Shaping a nanobody against an actinomycete glyoxalase-family protein

How does a binder hold a surface where nonpolar side chains lie among acids, bases and exposed backbone? Covering the nonpolar parts releases water, but any polar group buried along with them needs a new partner. That is the problem posed by this site, a patch of helices, strands and loops on a glyoxalase/bleomycin resistance protein/dioxygenase superfamily protein from Actinomycetes.

The target sequence: MTDDHPLVHHVELWMDDLALAEKQWGPVLTALGCEPFQKWENGRSWRAGGSYVVIEQSPALRPGGHDRMRAGINHLALRAPALARDSALRSIALSVGWQERIDTGQALHLVDGQGFELELVYEE

The starting nanobody, a VHH of 116 residues: QLQLVESGGGLVQAGGSLRLSCTASGSTGTMGWFRQGPGKEREFVAYILIVLDATYYADSVKGRFTISRDNAKNTLYLQMNSLKSEDTAVYYCAARRLGVVSPLVWGKGTRVTVSS

Folding the sequences together gives this model.
């Protein structure tokens, strides 16, 4: 059992297109073992243990989109506790529109259709 | 403790069909098939995200293999059609519970040999 009191309670990512974000993030987070958690008009979340990821198309969102090369979040790293190279995760991600930026053998770096980078860190 | 038992492997002629089964002893949120051919690394074949009712396939098996699940029997299937010699491998069932990020649970595997 993973940590019931993780350091990160949740992360909230604001997206320009909720439907696209759900299409891309839902399958990857579910494949990692997260379960659907919250659902409302402008957002979705997925939970594993005591931590969750929120995707929201907020009414307060300003134009400009996400740019991982500006000050702020460059990427989000999540644990993928499988032996090195989980080709199922890669295949699932690519099928829903993620693009692979790099696979180091110890981590897979993916970029979604809105410019967010997700790093899946292989452990064990 | 979640356990997975595969069955249905065997010897088959190229062009033939086999159906693999995997019965889980407990609740699962995702399940799939992997395979390891002679001298090769274990590779992804097909996967199902049960909550989303979504299926995914490796390019090498698309159109020939179909993954499915009988929820009442807690059993995962892999229907393999148009088998080729390169499909020869030990096929492993793998599964993960939802709600906790944890390692995949693996079955012991079932051998499929495709002869020409």
């Amino acid at each position: 059992m993973t940590d019931d009191h993780p350091l990160v309670h949740h992360v909230e990512l604001w997206m320009d297109d909720l439907a696209l974000a759900e299409k891309q993030w839902g399958p990857v987070l579910t494949a990692l073992g997260c379960e659907p958690f919250q659902k409302w008009e402008n957002g979705r979340s997925w939970r594993a243990g005591g931590s969750y990821v929120v995707i929201e198309q907020s009414p307060a969102l300003r134009p400009g989109g996400h740019d991982r090369m500006r000050a702020g979040i460059n990427h989000l790293a999540l644990r993928a506790p499988a032996l090195a190279r989980d080709s199922a995760l890669r295949s699932i991600a690519l099928s829903v529109g993620w693009q692979e930026r790099i696979d180091t053998g110890q981590a897979l770096h993916l970029v979604d259709g809105q410019g967010f980078e997700l790093e899946l860190v292989y452990e064990e | 403790q979640l356990q997975l038992v595969e069955s249905g492997g065997g010897l088959v002629q190229a062009g033939g069909s086999l159906r693999l089964s995997c019965t889980a002893s407990g609740s699962t949120g995702t399940m799939g098939w992997f395979r390891q051919g002679p001298g090769k690394e274990r590779e992804f074949v097909a996967y199902i995200l049960i909550v989303l009712d979504a299926t995914y396939y490796a390019d090498s098996v698309k159109g020939r293999f179909t993954i499915s699940r009988d929820n009442a029997k807690n059993t995962l299937y892999l229907q393999m059609n148009s088998l080729k010699s390169e499909d020869t491998a030990v096929y492993y069932c793998a599964a993960r519970r939802l709600g906790v990020v944890s390692p995949l649970v693996w079955g012991k595997g079932t051998r499929v040999t495709v002869s020409s």

Every gain, loss or lack of effect described here is a computational estimate, and the structures too are computed, not measured. Numbering runs sequentially along each chain and follows no antibody scheme. Each variant is made from the template, the best design so far, and is compared with it.

Q: What does V100G, in the binder's long CDR3 loop, do to the starting design?

A: It is expected to hurt badly. V100 only grazes target G33 and G49, yet the variant cannot be placed reliably on the target. So little lost contact hardly explains this. Glycine may make the loop too flexible, especially next to the binder's own G99.

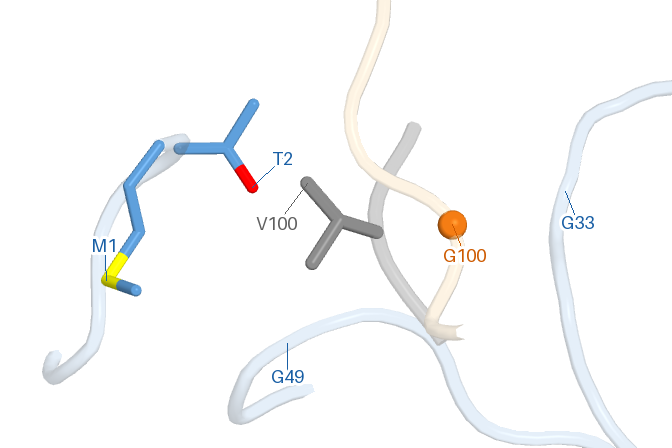
V100G laid onto the template's pose near target G33 and G49, with the old side chain gray, the new residue orange and target residues blue. These views use one predicted model apiece and draw its polar contacts as dashes; the text goes by what most predictions agree on, which may be fewer bonds.

Q: How does S102E, which puts an acid into CDR3, fare?

A: This substitution is expected to help, and the variant becomes the template. Serine and glutamate both just brush target P81. Elsewhere, binder R96 gains a hydrogen bond to the backbone of target L32, while binder P103 stops resting on P81. The benefit may therefore come indirectly, through a shift of the loop.

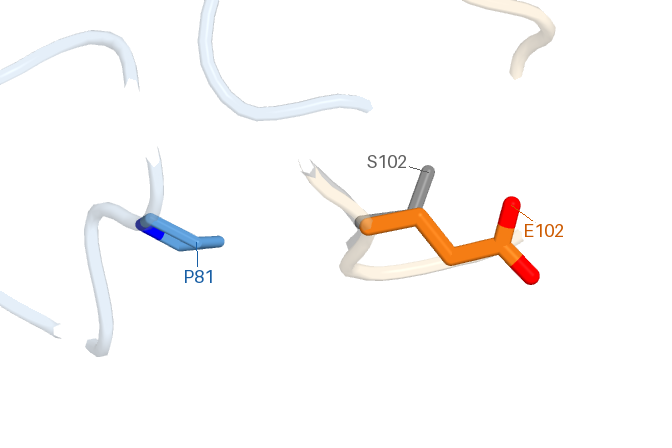
S102E beside target P81.

Q: What follows from combining Y47H and L52E, in and around CDR2, with L98I in CDR3?

A: Together they are expected to hurt greatly, and no dependable binding arrangement emerges. In the template, Y47 lightly touches target L83 and I92, L52 lies against target P27, and L98 covers target T30 and G33 through E35. A charge beside a nonpolar proline ring could be costly, but no single substitution can be blamed.

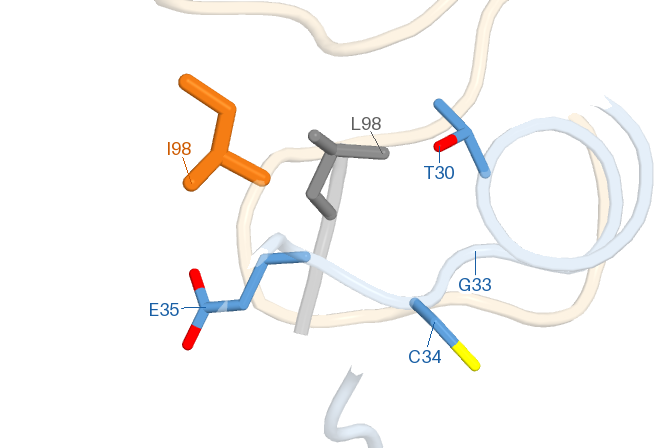
L98I laid onto the template's pose near target T30, G33, C34 and E35.

Q: And if position 98 alone changes, to a small polar residue, as L98S?

A: That is expected to hurt, so leucine stays. Serine loses target T30 and only skims G33, C34 and E35. Binder V100 gains a backbone hydrogen bond with target G33, which in this template apparently does not repay the lost packing.

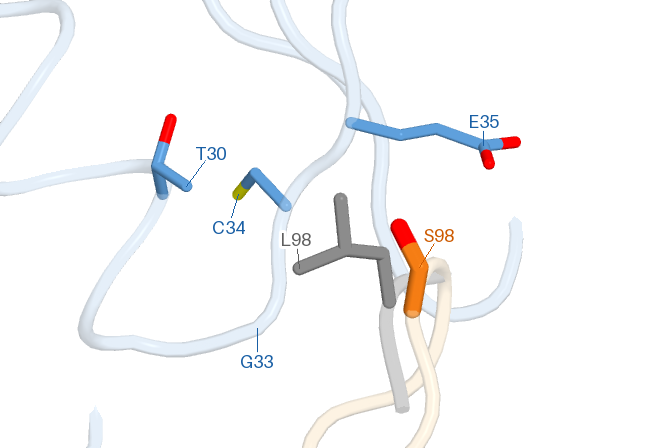
L98S beside target T30, G33, C34 and E35.

Q: What happens with R96Y, which puts an aromatic ring near the start of CDR3?

A: It is expected to hurt severely. R96 donates hydrogen bonds to the backbone of target A31, L32 and P81 and leans on L32, whereas the tyrosine variant has no trustworthy placement. Arginine's flexible stem and branched tip can serve several carbonyl oxygens at once, which a rigid ring with a lone hydroxyl probably cannot.

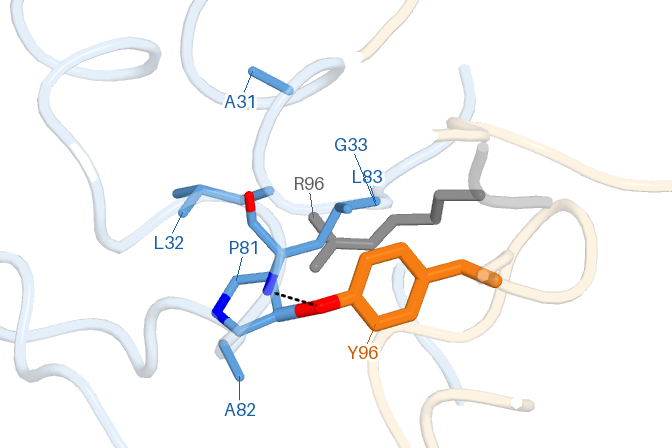
R96Y among target A31, L32, G33 and P81.

Q: What does tyrosine do in CDR2, as L52Y?

A: Here it is expected to help, and it is carried forward. Leucine rests on target P27, while tyrosine lies against target G26 and T30 and hydrogen bonds to W46. The ring plausibly suits the helix surface while the hydroxyl reaches a partner on the nearby strand. Binder W106 also gains contact with target L83, although binder R96 loses its bond to target L32.

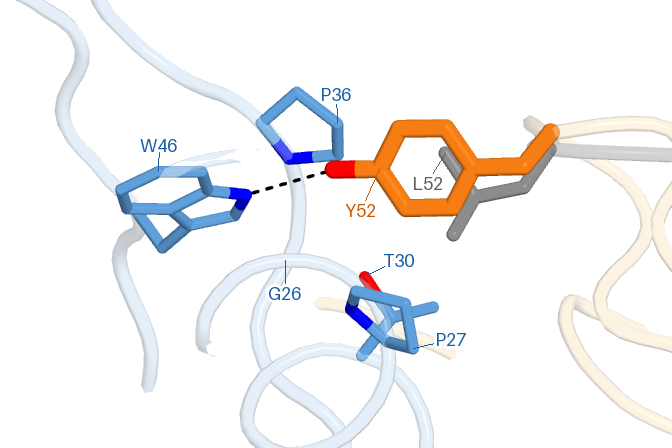
L52Y with target G26, P27, T30 and W46.

Q: How does R96M, which keeps a long flexible chain but drops the charge, compare with this template?

A: Methionine is expected to hurt a great deal, leaving the complex poorly defined. The template's R96 hydrogen bonds to the backbone of target A31 and lies along L32 and G33. Methionine could supply packing but cannot donate that bond. Taken with R96Y, this suggests that the position needs arginine's charged tip as well as bulk.

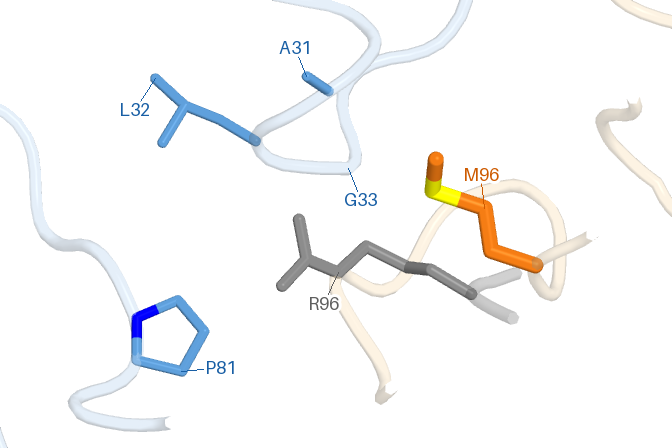
R96M among target A31, L32, G33 and P81.

Q: What is the effect of Y47P, in the binder strand that leads into CDR2?

A: Proline is expected to hurt sharply. Y47 covers target A88 and I92, whereas proline reaches only A88. Binder L98 also loses target C34, though binder V100 gains a backbone bond with target G33. Besides covering less of the helix, proline lacks a backbone NH and may distort the binder's strand.

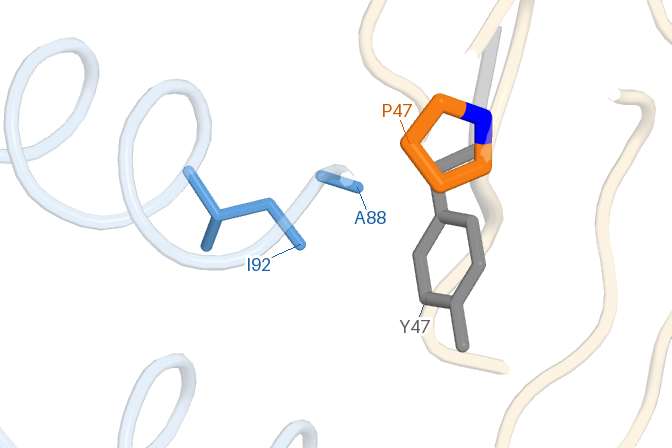
Y47P facing target A88 and I92.

Q: Suppose T30H in CDR1 arrives with E102F and P103S in CDR3. What then?

A: The set is expected to hurt heavily, and the binder's position becomes uncertain. In the template, binder T30 meets the target's own T30, P103 sits against target P81, and E102 grazes that proline. Larger rings might crowd the interface, and removing P103 might loosen the loop, but these effects cannot be separated.

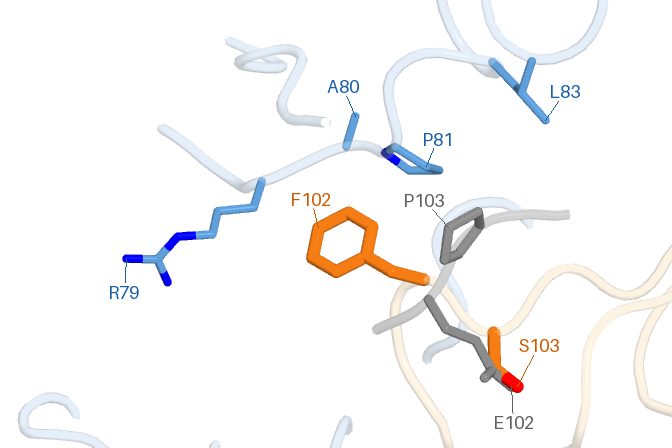
E102F and P103S near target R79, P81 and L83.

Q: What does L98S do now that the template carries Y52?

A: This time it is expected to help, and it joins the template. As before, serine gives up leucine's packing on target T30 and G33 through E35, and binder V100 gains a backbone bond with G33. Now binder L104 also settles against target L83. The two backgrounds differ only at position 52, so Y52 may seat the binder in a way that makes the trade worthwhile. A substitution's value can depend on the rest of the design.

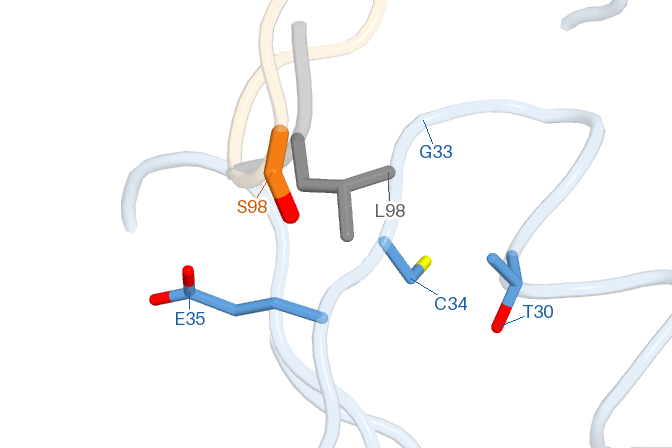
L98S beside target T30, G33, C34 and E35.

Q: How do the CDR3 substitutions R97N, V100P and E102D fare together?

A: They are expected to hurt badly, with no credible fit to the target. R97 and E102 make only glancing contact, with target G33 and P81 respectively, but V100 bonds to G33 through its backbone. Proline restricts the backbone and removes its NH, which makes it a suspect, though the variant does not isolate it.

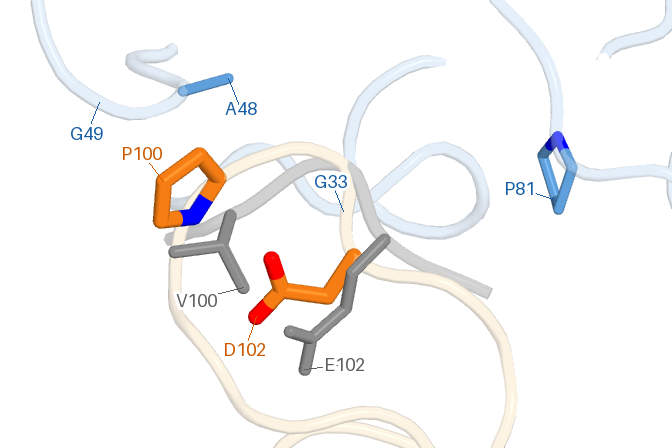
V100P and E102D near target G33, G49 and P81.

Q: What about V100T alone, which swaps a methyl group for a hydroxyl?

A: It is expected to hurt, and the template keeps valine. Both residues form the backbone hydrogen bond with target G33, so the contacts do not explain the difference. One possibility is that the hydroxyl sheds water without finding a partner.

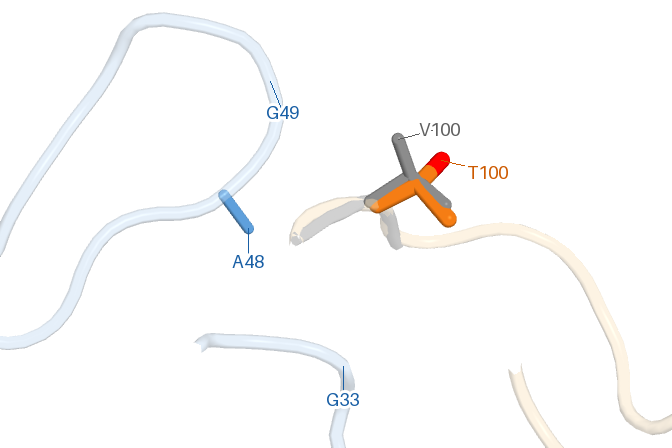
V100T near target G33, A48 and G49.

Q: What comes of L49I in CDR2 together with G99A and L104F in CDR3?

A: This combination is expected to hurt greatly, and it yields no reliable complex. L49 nestles among target P27, T30, A31 and I92, G99 pairs its backbone with target G33 and G49, and L104 touches target L83. Each substitution stays nonpolar but alters branching or size, so any of them might spoil a close fit.

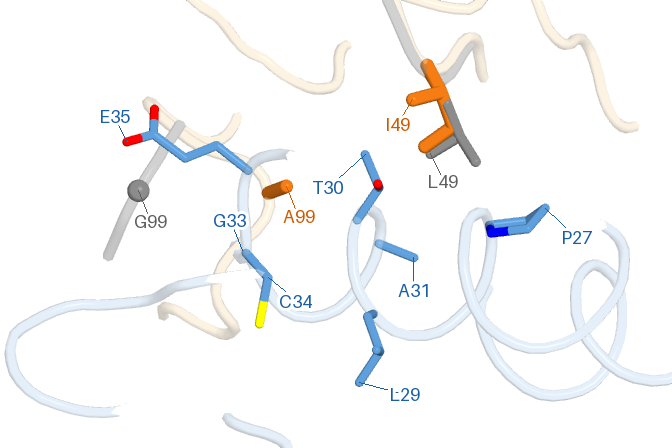
L49I and G99A laid onto the template's pose near target P27, T30, A31 and G33.

Q: How does the design respond to V101W, a much larger side chain in CDR3?

A: Tryptophan is expected to hurt severely. Valine fits against target R79 and P81, while the variant has no convincing placement. A compact nonpolar group suits a proline ring and the stem of an arginine, and the indole is probably too large for the space.

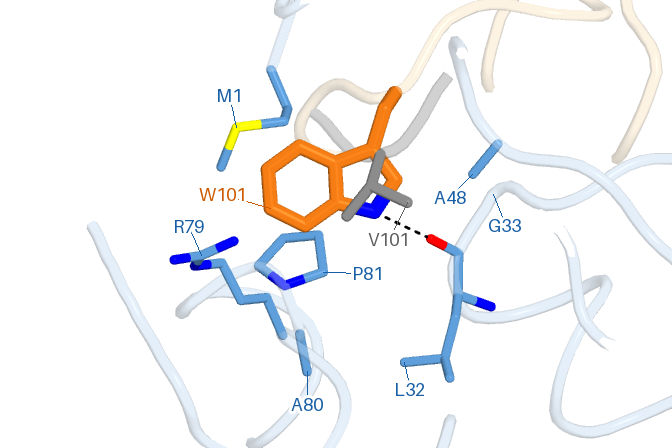
V101W near target A48, R79, A80 and P81.

Q: What does L49M do, exchanging a branched side chain for an unbranched one of similar size?

A: It is expected to hurt a great deal. L49 bridges the target helix bearing P27, T30 and A31 and the one bearing I92, and with methionine the binding arrangement becomes uncertain. Nonpolar character alone seems insufficient here, and leucine's shape probably matters.

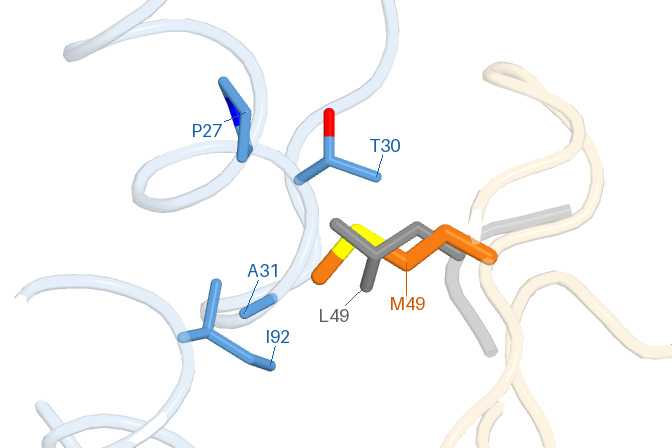
L49M among target P27, T30, A31 and I92.

Q: What is the result of Y56E, at the far end of CDR2?

A: The acid is expected to hurt heavily, and no dependable complex is found. Y56 lies against target I92 and S95. Glutamate removes the broad ring and would bring a charge toward isoleucine, probably a poor exchange on this part of the helix.

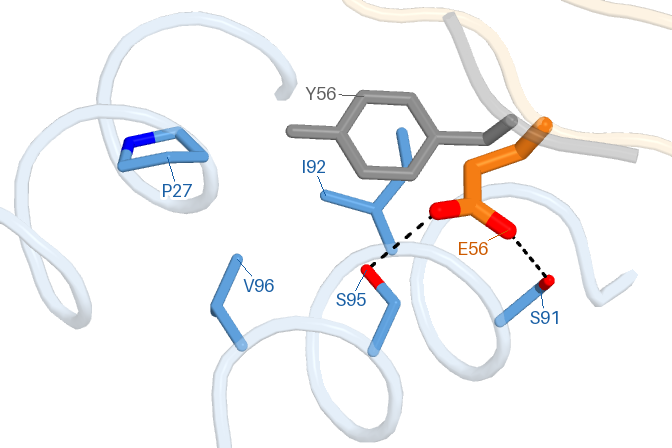
Y56E near target S91, I92, S95 and V96.

Q: How do T28V and T30S in CDR1 fare in company with V100T?

A: The three are expected to help, and all enter the template. Position 28 has no lasting target contact before or after, S30 gives up contact with target T30, and T100 keeps the backbone bond with target G33. Elsewhere, binder R96 gains a salt bridge with target D86, binder F44 a backbone hydrogen bond to target S87, and binder Y47 contact with target A88, while binder L104 leaves target L83. Since V100T alone is expected to hurt this same template, one or both CDR1 substitutions appear to tip the balance, perhaps by adjusting how the binder sits.

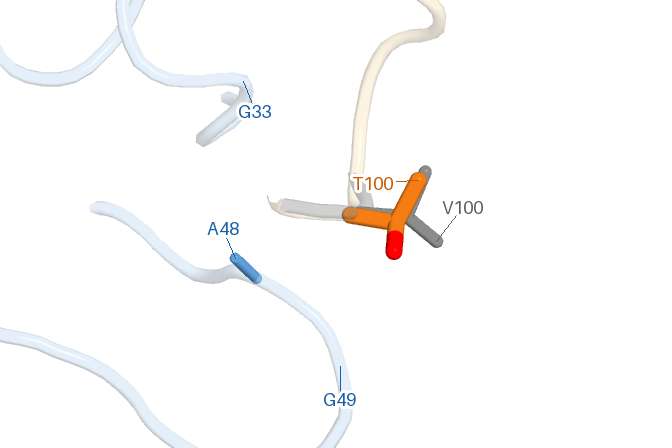
V100T near target G33, A48 and G49.

Q: What happens when G99R adds a long, positive side chain to CDR3?

A: It is expected to hurt, so glycine stays. Arginine keeps the backbone bonds with target G33 and G49 and adds packing and a salt bridge with target E35. These contacts do not explain the loss. An exposed salt bridge often earns little, and the loop may prefer a backbone shape that glycine adopts more easily.

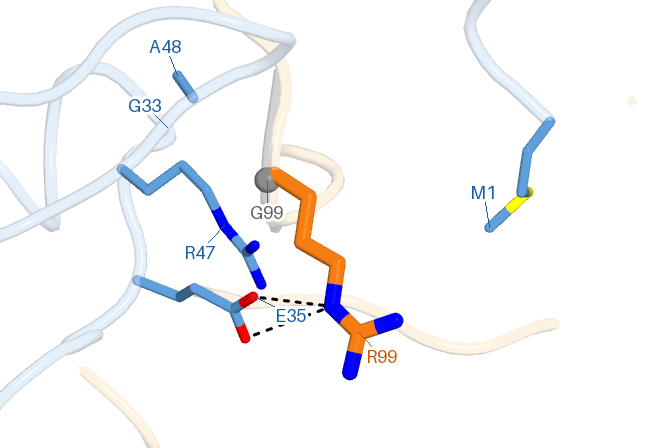
G99R near target G33, E35 and R47.

The best design overall carries T28V, T30S, L52Y, L98S, V100T and S102E. Together these are expected to help greatly relative to the start, and the interface is predicted with confidence.

Its sequence: QLQLVESGGGLVQAGGSLRLSCTASGSVGSMGWFRQGPGKEREFVAYILIVYDATYYADSVKGRFTISRDNAKNTLYLQMNSLKSEDTAVYYCAARRSGTVEPLVWGKGTRVTVSS

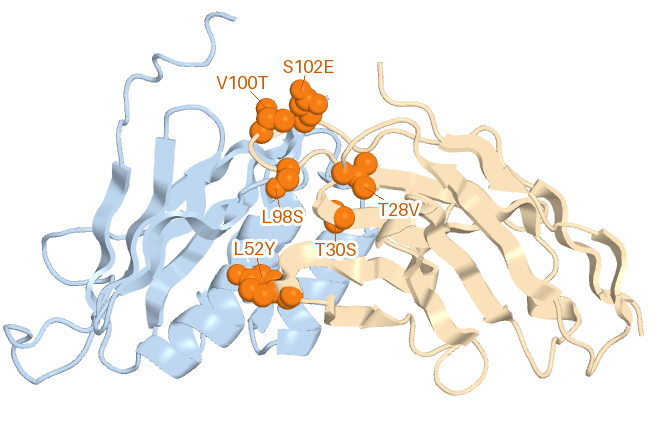
The whole final complex, with the target pale blue, the binder pale orange and the side chains that differ from the start as orange spheres.

The predictions favor a binder that covers the target's helices with closely fitted nonpolar and aromatic side chains. Binder F34, F44, Y47 and Y56 line the stretch from target S87 to S95, leucine at 49 bridges the helices, and tyrosine at 52 combines packing with a hydrogen bond to target W46.

In CDR3 they favor partners for the target's backbone. Arginine at 96 bonds to target A31 and pairs with D86, glycine at 99 meets target G33 and G49, and the backbone at 100 also reaches G33. Compact V101 and P103 cover target P81. Glutamate at 102 is favored despite little direct contact, while serine at 98 and threonine at 100 appear in improved designs only alongside other changes.

The predictions argue against replacing R96, changing the shape of L49, removing the rings at 47 or 56, putting large side chains at 99 or 101, and placing glycine at 100.